A glutamate partway along a surface helix marks the centre of this site on the target, a SnoaL-like domain-containing protein. Leucines lie beside it, and a glycine sits one turn further on. The binder is a nanobody, and both chains are numbered sequentially rather than by an antibody scheme.

Target sequence: MNTIKEKLDDLNQLVLSGKLMEAFEKYYHNDVQMQENANAPTVGKEANRLRELEFLGNITEFRGASVHGVATDENISFVVWRYDYTHKEWGVRNYLQVSVQHWKDGLIAKEHFFYGN

Starting nanobody: QLQLVESGGGLVQPGGSLRLSCEASGFTIKDYNMYWYRQAPGKQRELVAFIGPNGITYYADSVKGRFTISRDNAKNTVYLQMNSLRPEDTAIYYCAKNLGWSPPIKLYWGKGTPVTVSS

The two are predicted to dock like this:
Amino acid sequence: MNTIKEKLDDLNQLVLSGKLMEAFEKYYHNDVQMQENANAPTVGKEANRLRELEFLGNITEFRGASVHGVATDENISFVVWRYDYTHKEWGVRNYLQVSVQHWKDGLIAKEHFFYGN
Amino acid sequence: QLQLVESGGGLVQPGGSLRLSCEASGFTIKDYNMYWYRQAPGKQRELVAFIGPNGITYYADSVKGRFTISRDNAKNTVYLQMNSLRPEDTAIYYCAKNLGWSPPIKLYWGKGTPVTVSS
């Protein structure tokens, strides 16, 4: 079994190469909870799959993504992302995001996204 | 009045092909995420295929390489081309569209079209 760092490196490369759904299916637990800021979490892989697909389907222009920092500990990881895209409903988005990921049995069981305005 | 009408289902032998159609009325499919789901007897509905307004597609692993989702915006119709059909593909197939873009995502469902794969 690969370490959390090795799994995270692969996950990040999948995302950077435009394979978000492959990363999601490969590394996310069936009971995953995903939460943005103080909003209520979306619970379960099927509900989160719809959330991801709805996001992807509404990107009108993608200008880039980059990883600005990574940290890992025994059961938790932190990734600092920069995203630059236009979304049909949200307009132009260019922001820093921290993803906090809690791992269970080699899969992400909880992910919490933190970002400003 | 929003409507999704699936057609093209039926009985087919293993290894055969079917093309499902989902004709929409009351909205323009080009602006929405469109889905195909299926529900086998005694099972929960499962996502089969997705197509977004931007042309991005997604397929469940169980159908990848065998099924193709497409749309014809002029006919306001979404298709599911199903090749190399297997008995485990037997299900009622549903077309769906998103009702909104904010979580929790809710879908509007068609009535379904049955597909049976057996000899």
């Amino acid at each position: 079994m690969n370490t959390i760092k090795e799994k995270l490196d692969d996950l990040n490369q999948l995302v950077l190469s435009g394979k978000l759904m492959e990363a999601f299916e490969k590394y996310y637990h069936n009971d995953v909870q995903m939460q943005e800021n103080a909003n209520a979490p979306t619970v379960g892989k099927e509900a989160n799959r719809l959330r991801e697909l709805e996001f992807l389907g509404n990107i009108t222009e993608f200008r880039g993504a980059s990883v600005h920092g990574v940290a890992t500990d025994e059961n938790i990881s932190f990734v600092v992302w920069r995203y630059d895209y236009t979304h049909k409903e949200w307009g132009v988005r260019n922001y820093l995001q921290v993803s906090v990921q809690h791992w269970k049995d080699g899969l992400i069981a909880k992910e919490h996204f933190f970002y400003g305005n | 009045q929003l409507q999704l009408v699936e057609s093209g289902g039926g009985l087919v032998q293993p290894g055969g092909s079917l093309r499902l159609s989902c004709e929409a009325s009351g909205f323009t499919i080009k602006d929405y995420n469109m889905y195909w789901y299926r529900q086998a007897p005694g099972k929960q509905r499962e996502l089969v295929a997705f197509i977004g307004p931007n042309g991005i597609t997604y397929y469940a692993d169980s159908v990848k390489g065998r099924f193709t989702i497409s749309r014809d915006n002029a006919k306001n119709t979404v298709y599911l081309q199903m090749n190399s059909l297997r008995p485990e593909d037997t299900a009622i197939y549903y077309c769906a569209k998103n009702l909104g873009w904010s979580p929790p995502i809710k879908l509007y469902w068609g009535k379904g079209t049955p597909v049976t794969v057996s000899s």

All structures here are modelled, and the effects on binding are computed from them, not measured.

That glutamate, target E54, begins with hydrogen bonds to binder N33 and Y35 in CDR1 and N98 in CDR3. The binder's CDR2 covers target L53, L56 and G57, while CDR3 reaches target L50, R51 and E89. Every mutation is in the binder, and each variant is built from, and compared with, the best design so far.

Problem 1. Is the I56Y variant predicted to bind the target more tightly than the starting nanobody?

Solution. Yes, it is predicted to bind far more tightly, and Y56 is kept. This CDR2 position rests against target L56 before and after, so the larger ring may simply cover the leucine better. Its neighbours also shift: binder F50 reaches target G57, binder N33 and P53 engage target N58, and binder N33 and Y35 lose their hydrogen bonds to target E54. These contacts do not fully explain so large a gain.

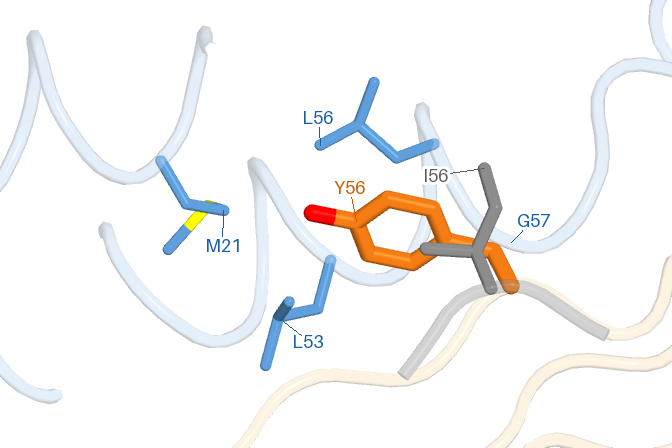
I56Y beside target M21, L53, L56 and G57, with the old side chain gray, the new one orange and target residues blue. Only one of the repeated predictions is pictured each time, with dashes for its possible hydrogen bonds; a bond that most other predictions lack is treated as absent in the text.

Problem 2. Does Y56R with Y58L favour or disfavour predicted binding?

Solution. It strongly disfavours it in the model, and both tyrosines stay. In CDR2, Y56 covers target L56, while Y58 lies against target M21, R49 and L53 and hydrogen-bonds to target E25. The variant cannot be placed reliably. Losing both rings plausibly strips away nonpolar contact, though the two effects cannot be separated.

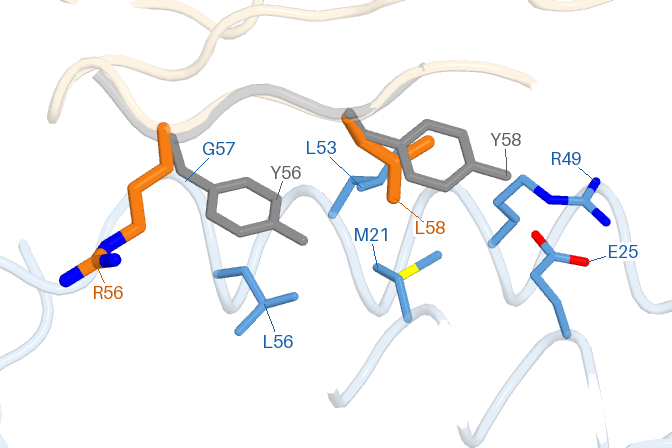
Y56R and Y58L, overlaid on the earlier pose, near target M21, E25, R49, L53 and L56.

Problem 3. Is predicted binding diminished in the variant with F50S and I105W?

Solution. Yes, it is predicted to be greatly diminished, and the pair is dropped. F50 in CDR2 covers target L53 and G57, whereas serine only grazes that leucine. In CDR3, W105 extends the isoleucine's contact with target L50 to R51 and E54, but binder P103 and W101 lose contacts there. Either a gap at 50 or crowding at 105 could be responsible.

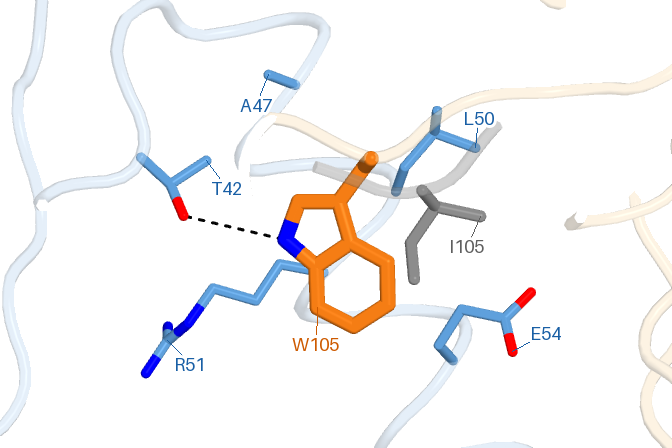
I105W beside target L50, R51 and E54.

Problem 4. Is the W101G variant expected to bind more tightly than the best design so far?

Solution. No, predicted binding is essentially unchanged, and W101 stays. This CDR3 tryptophan leans on target E54 and E89, while glycine hardly reaches E89. Binder N33 and Y35 regain their hydrogen bonds to target E54, which may offset the missing ring.

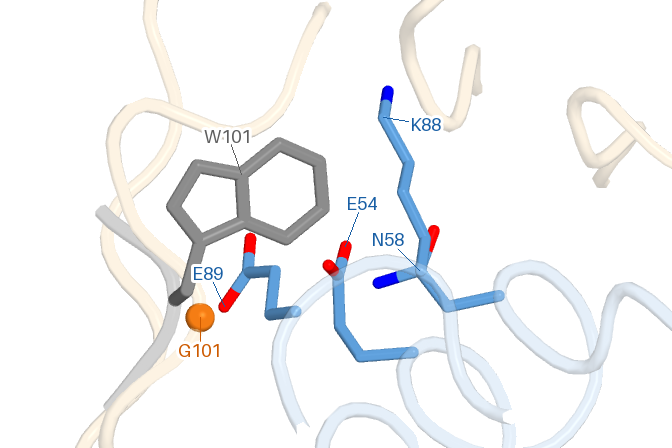
W101G beside target E54, N58, K88 and E89.

Problem 5. Does I105K favour modelled binding or disfavour it?

Solution. The prediction strongly disfavours it, so I105 remains. The CDR3 isoleucine makes a nonpolar contact with target L50, and the lysine variant has no dependable pose. A positive charge probably sits poorly against that leucine and close to target R51.

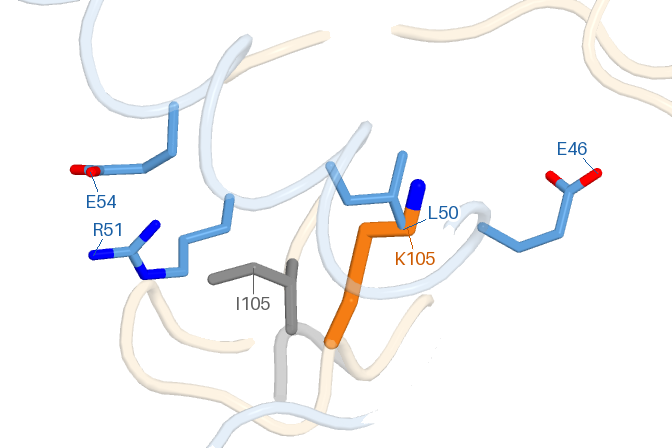
I105K, overlaid on the earlier pose, near target E46, L50, R51 and E54.

Problem 6. Is computed binding diminished in the variant with Y35R and N54S?

Solution. Yes, computed binding falls sharply, and neither mutation is kept. Y35 in CDR1 touches target L50, and N54 in CDR2 hydrogen-bonds to the backbone of target L56, G57 and I59. The variant's placement is uncertain. Arginine may bring unwelcome charge to the leucine, and serine may be too short to span that backbone.

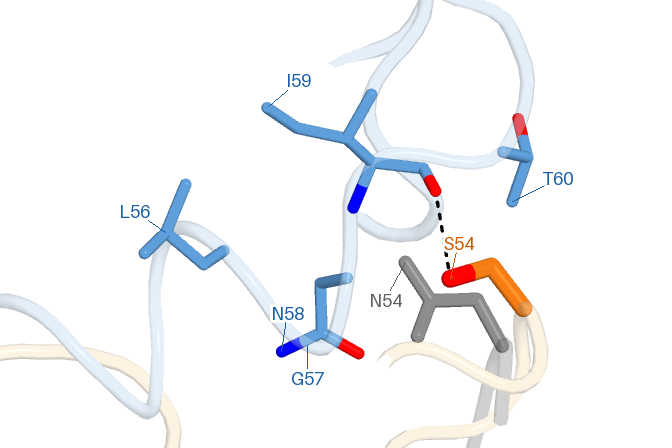
N54S beside target L56, G57, N58 and I59.

Problem 7. With N54H and Y58D, is the nanobody predicted to bind more tightly?

Solution. No, predicted binding is far weaker, and the variant is set aside. No trustworthy pose emerges. Within CDR2, histidine may not reproduce the asparagine's bonds to the target backbone, while aspartate removes the ring from target M21 and L53 and would put negative charge near target E25. Either could account for the loss.

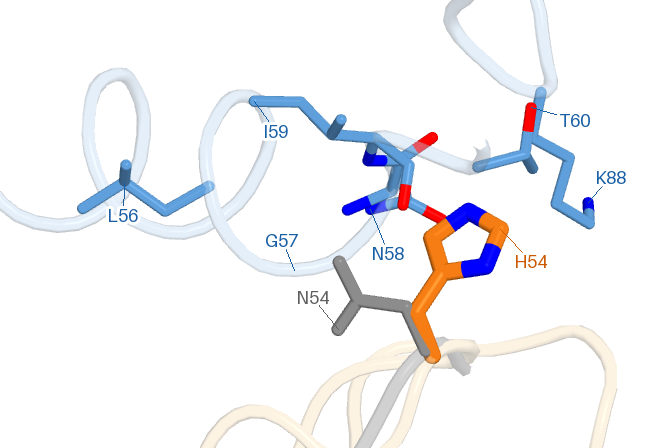
N54H, overlaid on the earlier pose, near target L56, G57, N58 and I59.

Problem 8. Does Y35W with I105Y favour or disfavour predicted binding?

Solution. It disfavours it in the model, and the pair is not adopted. Both positions keep touching target L50. W35 adds target L53 and E54, and Y105 adds target R51 and E54, while binder P103 loses target R51. The wider contact does not explain the decline, although bulkier rings may fit the helix less comfortably.

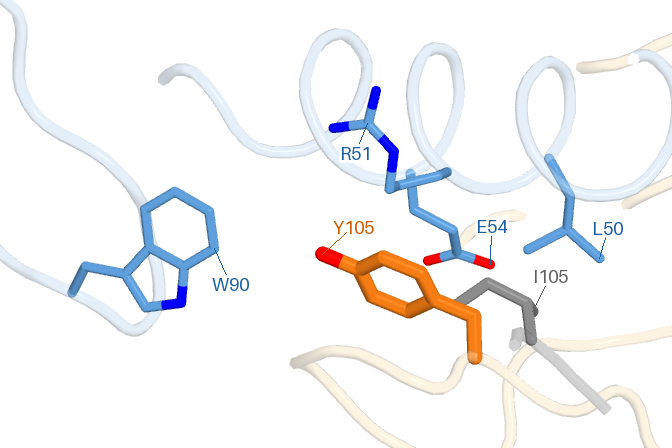
I105Y beside target L50, R51, E54 and W90.

Problem 9. Is binding expected to diminish in the variant with P53E and L107N?

Solution. Yes, it is expected to diminish greatly, so both original residues stay. P53 in CDR2 meets target N58 and K88, and L107 in CDR3 meets target L50. Glutamate might in principle pair with the lysine, but the model finds no convincing arrangement. Replacing two nonpolar side chains with polar ones is a plausible cause.

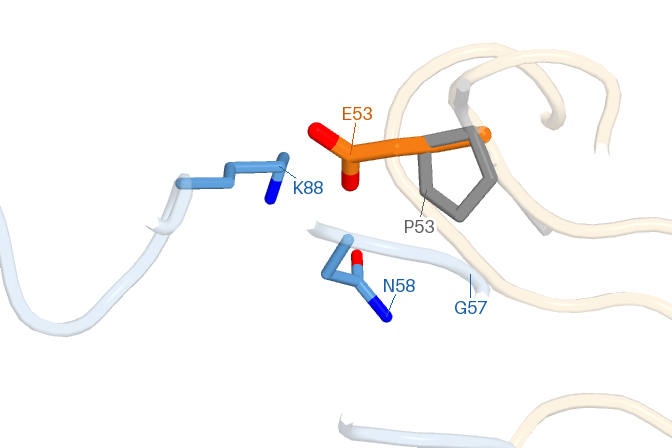
P53E, overlaid on the earlier pose, near target G57, N58 and K88.

Problem 10. Is the N54T variant predicted to bind more tightly than the best design so far?

Solution. No, predicted binding is much weaker, and N54 is retained. Asparagine hydrogen-bonds to the backbone of target L56, G57 and I59 where the helix ends. Threonine bonds only to G57 of these, and settles against target N58 and T60. The longer amide, which both donates and accepts hydrogen bonds, appears to match this exposed backbone better than a branched alcohol.

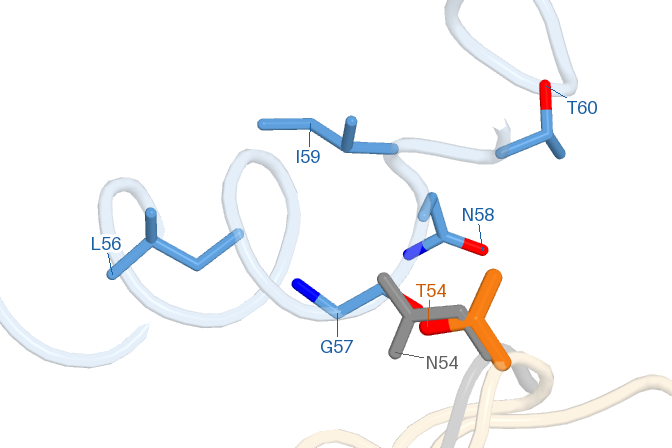
N54T beside target L56, G57, N58, I59 and T60.

Problem 11. Does G100P with P103D favour computed binding or disfavour it?

Solution. It favours computed binding, and both CDR3 mutations join Y56 in the best design so far. P103 merely rests on target R51, whereas D103 forms a salt bridge with it. G100 has no steady contact, and P100 only brushes target E89, though it may stiffen the loop. Binder N33 also switches from target N58 to E54. The charge pair is an attractive explanation, but neither mutation is tested alone.

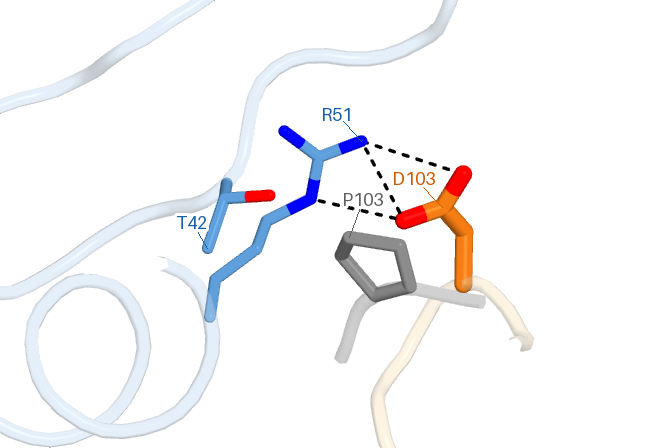
P103D beside target T42 and R51.

Problem 12. Is predicted binding diminished in the variant with Y35W and L107V?

Solution. Yes, the predicted loss is large, and the pair is discarded. Tryptophan at 35 still touches target L50 and L53 but lacks the tyrosine's hydrogen bond to target E54. The shorter valine at 107 loses steady contact with target L50. Both variants containing W35 fare worse, which casts suspicion on it without isolating it.

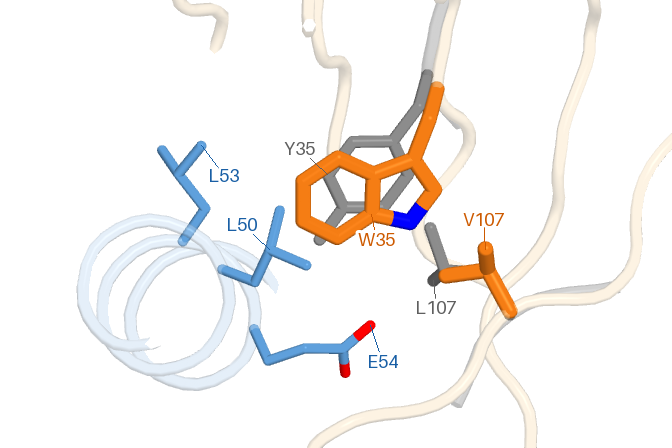
Y35W and L107V beside target L50, L53 and E54.

Problem 13. Is the W101L variant modelled as binding more tightly?

Solution. No, modelled binding is about the same, and W101 stays. The tryptophan now touches target R51, E54, F55 and W90, with a backbone hydrogen bond to target E89. Leucine only skims E89. Binder N54 regains bonds to the backbone of target L56 and G57, so, as with glycine, adjustments elsewhere may compensate.

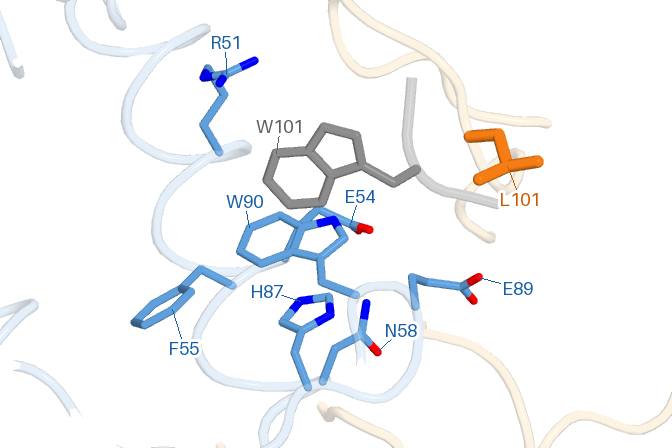
W101L beside target R51, E54, F55, E89 and W90.

Problem 14. Does Y58K favour predicted binding or disfavour it?

Solution. It heavily disfavours predicted binding, and Y58 remains. The tyrosine lies against target M21 and L53 and hydrogen-bonds to target E25 and R49. Lysine could complement the glutamate, yet the variant has no reliable pose. Charge seems a poor substitute for a ring tipped with a hydroxyl, in keeping with the leucine and aspartate variants.

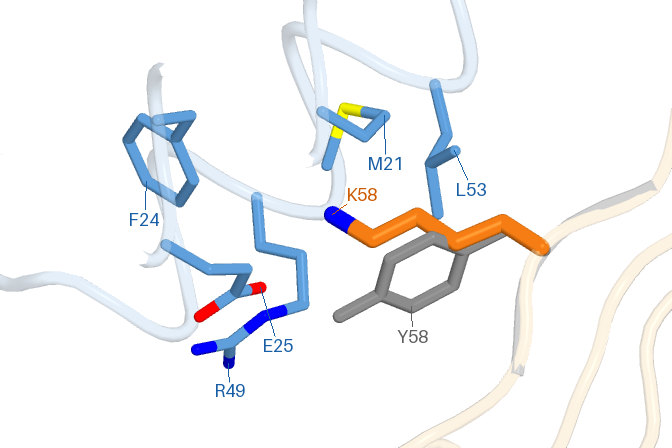
Y58K, overlaid on the earlier pose, near target M21, E25, R49 and L53.

Problem 15. Is computed binding diminished in the variant with L99K and P100K?

Solution. No, computed binding is essentially undiminished, but with no clear gain the lysines are not kept. Before and after, position 99 only grazes target E54 and E89, and position 100 only grazes E89. These CDR3 side chains seem too peripheral to exploit the nearby negative charge.

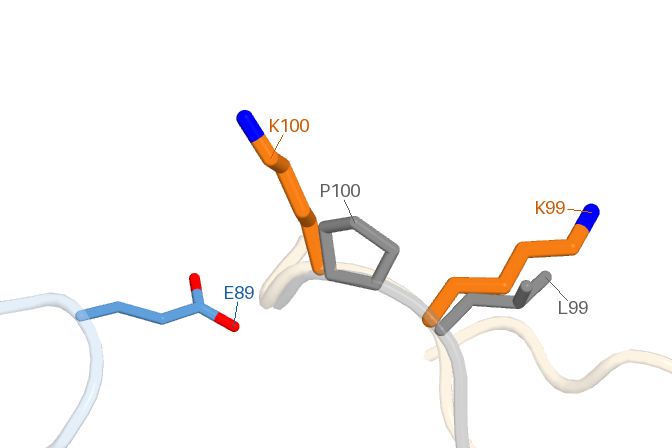
L99K and P100K beside target E89.

Problem 16. Is the N33S variant expected to bind more tightly than the best design so far?

Solution. Yes, it is expected to bind more tightly, and S33 is carried forward. The CDR1 asparagine hydrogen-bonds to target E54 and touches target G57. Serine bonds to target E54 and N58 together, where asparagine has been alternating between them. Binder F50 and P53 also regain target G57 and N58, respectively, suggesting that the smaller residue lets CDR2 settle against the helix.

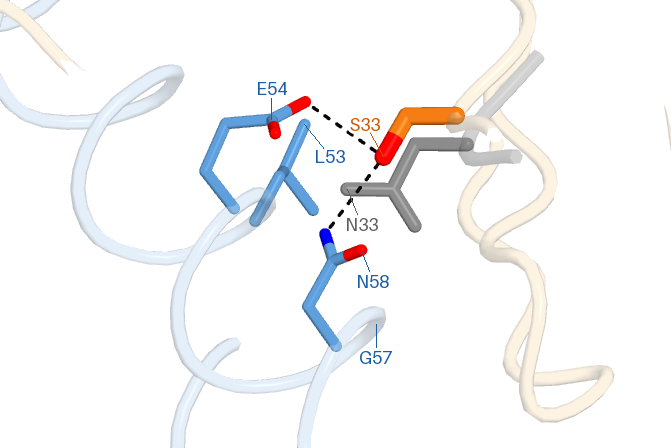
N33S beside target L53, E54, G57 and N58.

Problem 17. Does S33H favour modelled binding or disfavour it?

Solution. It strongly disfavours modelled binding, and S33 stays. Serine bridges target E54 and N58, while the histidine variant cannot be positioned with confidence. The order of serine, then asparagine, then histidine suggests that space here is tight.

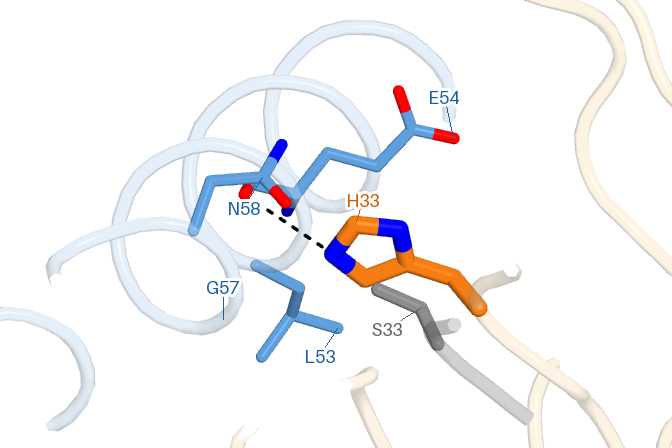
S33H beside target L53, E54, G57 and N58.

Problem 18. Is predicted binding diminished in the variant with F50L and P100A?

Solution. Yes, predicted binding drops steeply, and neither mutation is kept. Leucine at 50 retains target L53 but loses target G57. Alanine at 100 gives up the faint contact with target E89, and binder W101 loses its backbone hydrogen bond there. A flat ring may suit the surface over the glycine, as the F50S variant also suggests, but a looser CDR3 could contribute.

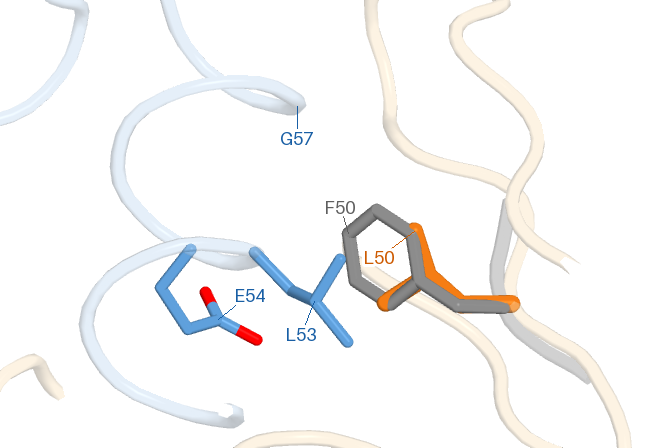
F50L beside target L53, E54 and G57.

The best design overall carries N33S, I56Y, G100P and P103D. It is predicted to bind far better than the starting nanobody, and its interface is modelled with confidence.

Final nanobody: QLQLVESGGGLVQPGGSLRLSCEASGFTIKDYSMYWYRQAPGKQRELVAFIGPNGYTYYADSVKGRFTISRDNAKNTVYLQMNSLRPEDTAIYYCAKNLPWSDPIKLYWGKGTPVTVSS

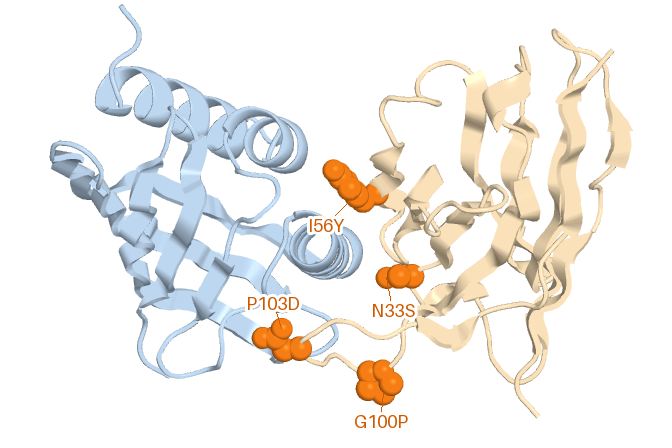
The final complex, with the target pale blue, the binder pale orange and side chains that differ from the start as orange spheres.

The predictions favour a binder that lays aromatic CDR2 residues along the target helix: tyrosine at 56 over target L56, tyrosine at 58 against target M21 and L53 with bonds to E25 and R49, and probably phenylalanine at 50 over target L53 and G57. Asparagine at 54 suits the backbone at the helix's end.

Around target E54, they favour a small hydrogen-bonding serine at binder position 33, alongside the retained Y35 and the untested N98. In CDR3, they favour isoleucine at 105 against target L50, and aspartate at 103 facing target R51, introduced together with proline at 100. Binder positions 99 and 101 tolerate the replacements tried, despite the tryptophan's broad contact.

The predictions argue against lysine at binder positions 58 or 105, threonine at 54 and histidine at 33. Less certainly, because the evidence comes from paired mutations, they also discourage bulkier rings at 35 and 105 and smaller or more polar side chains at 50 and 107.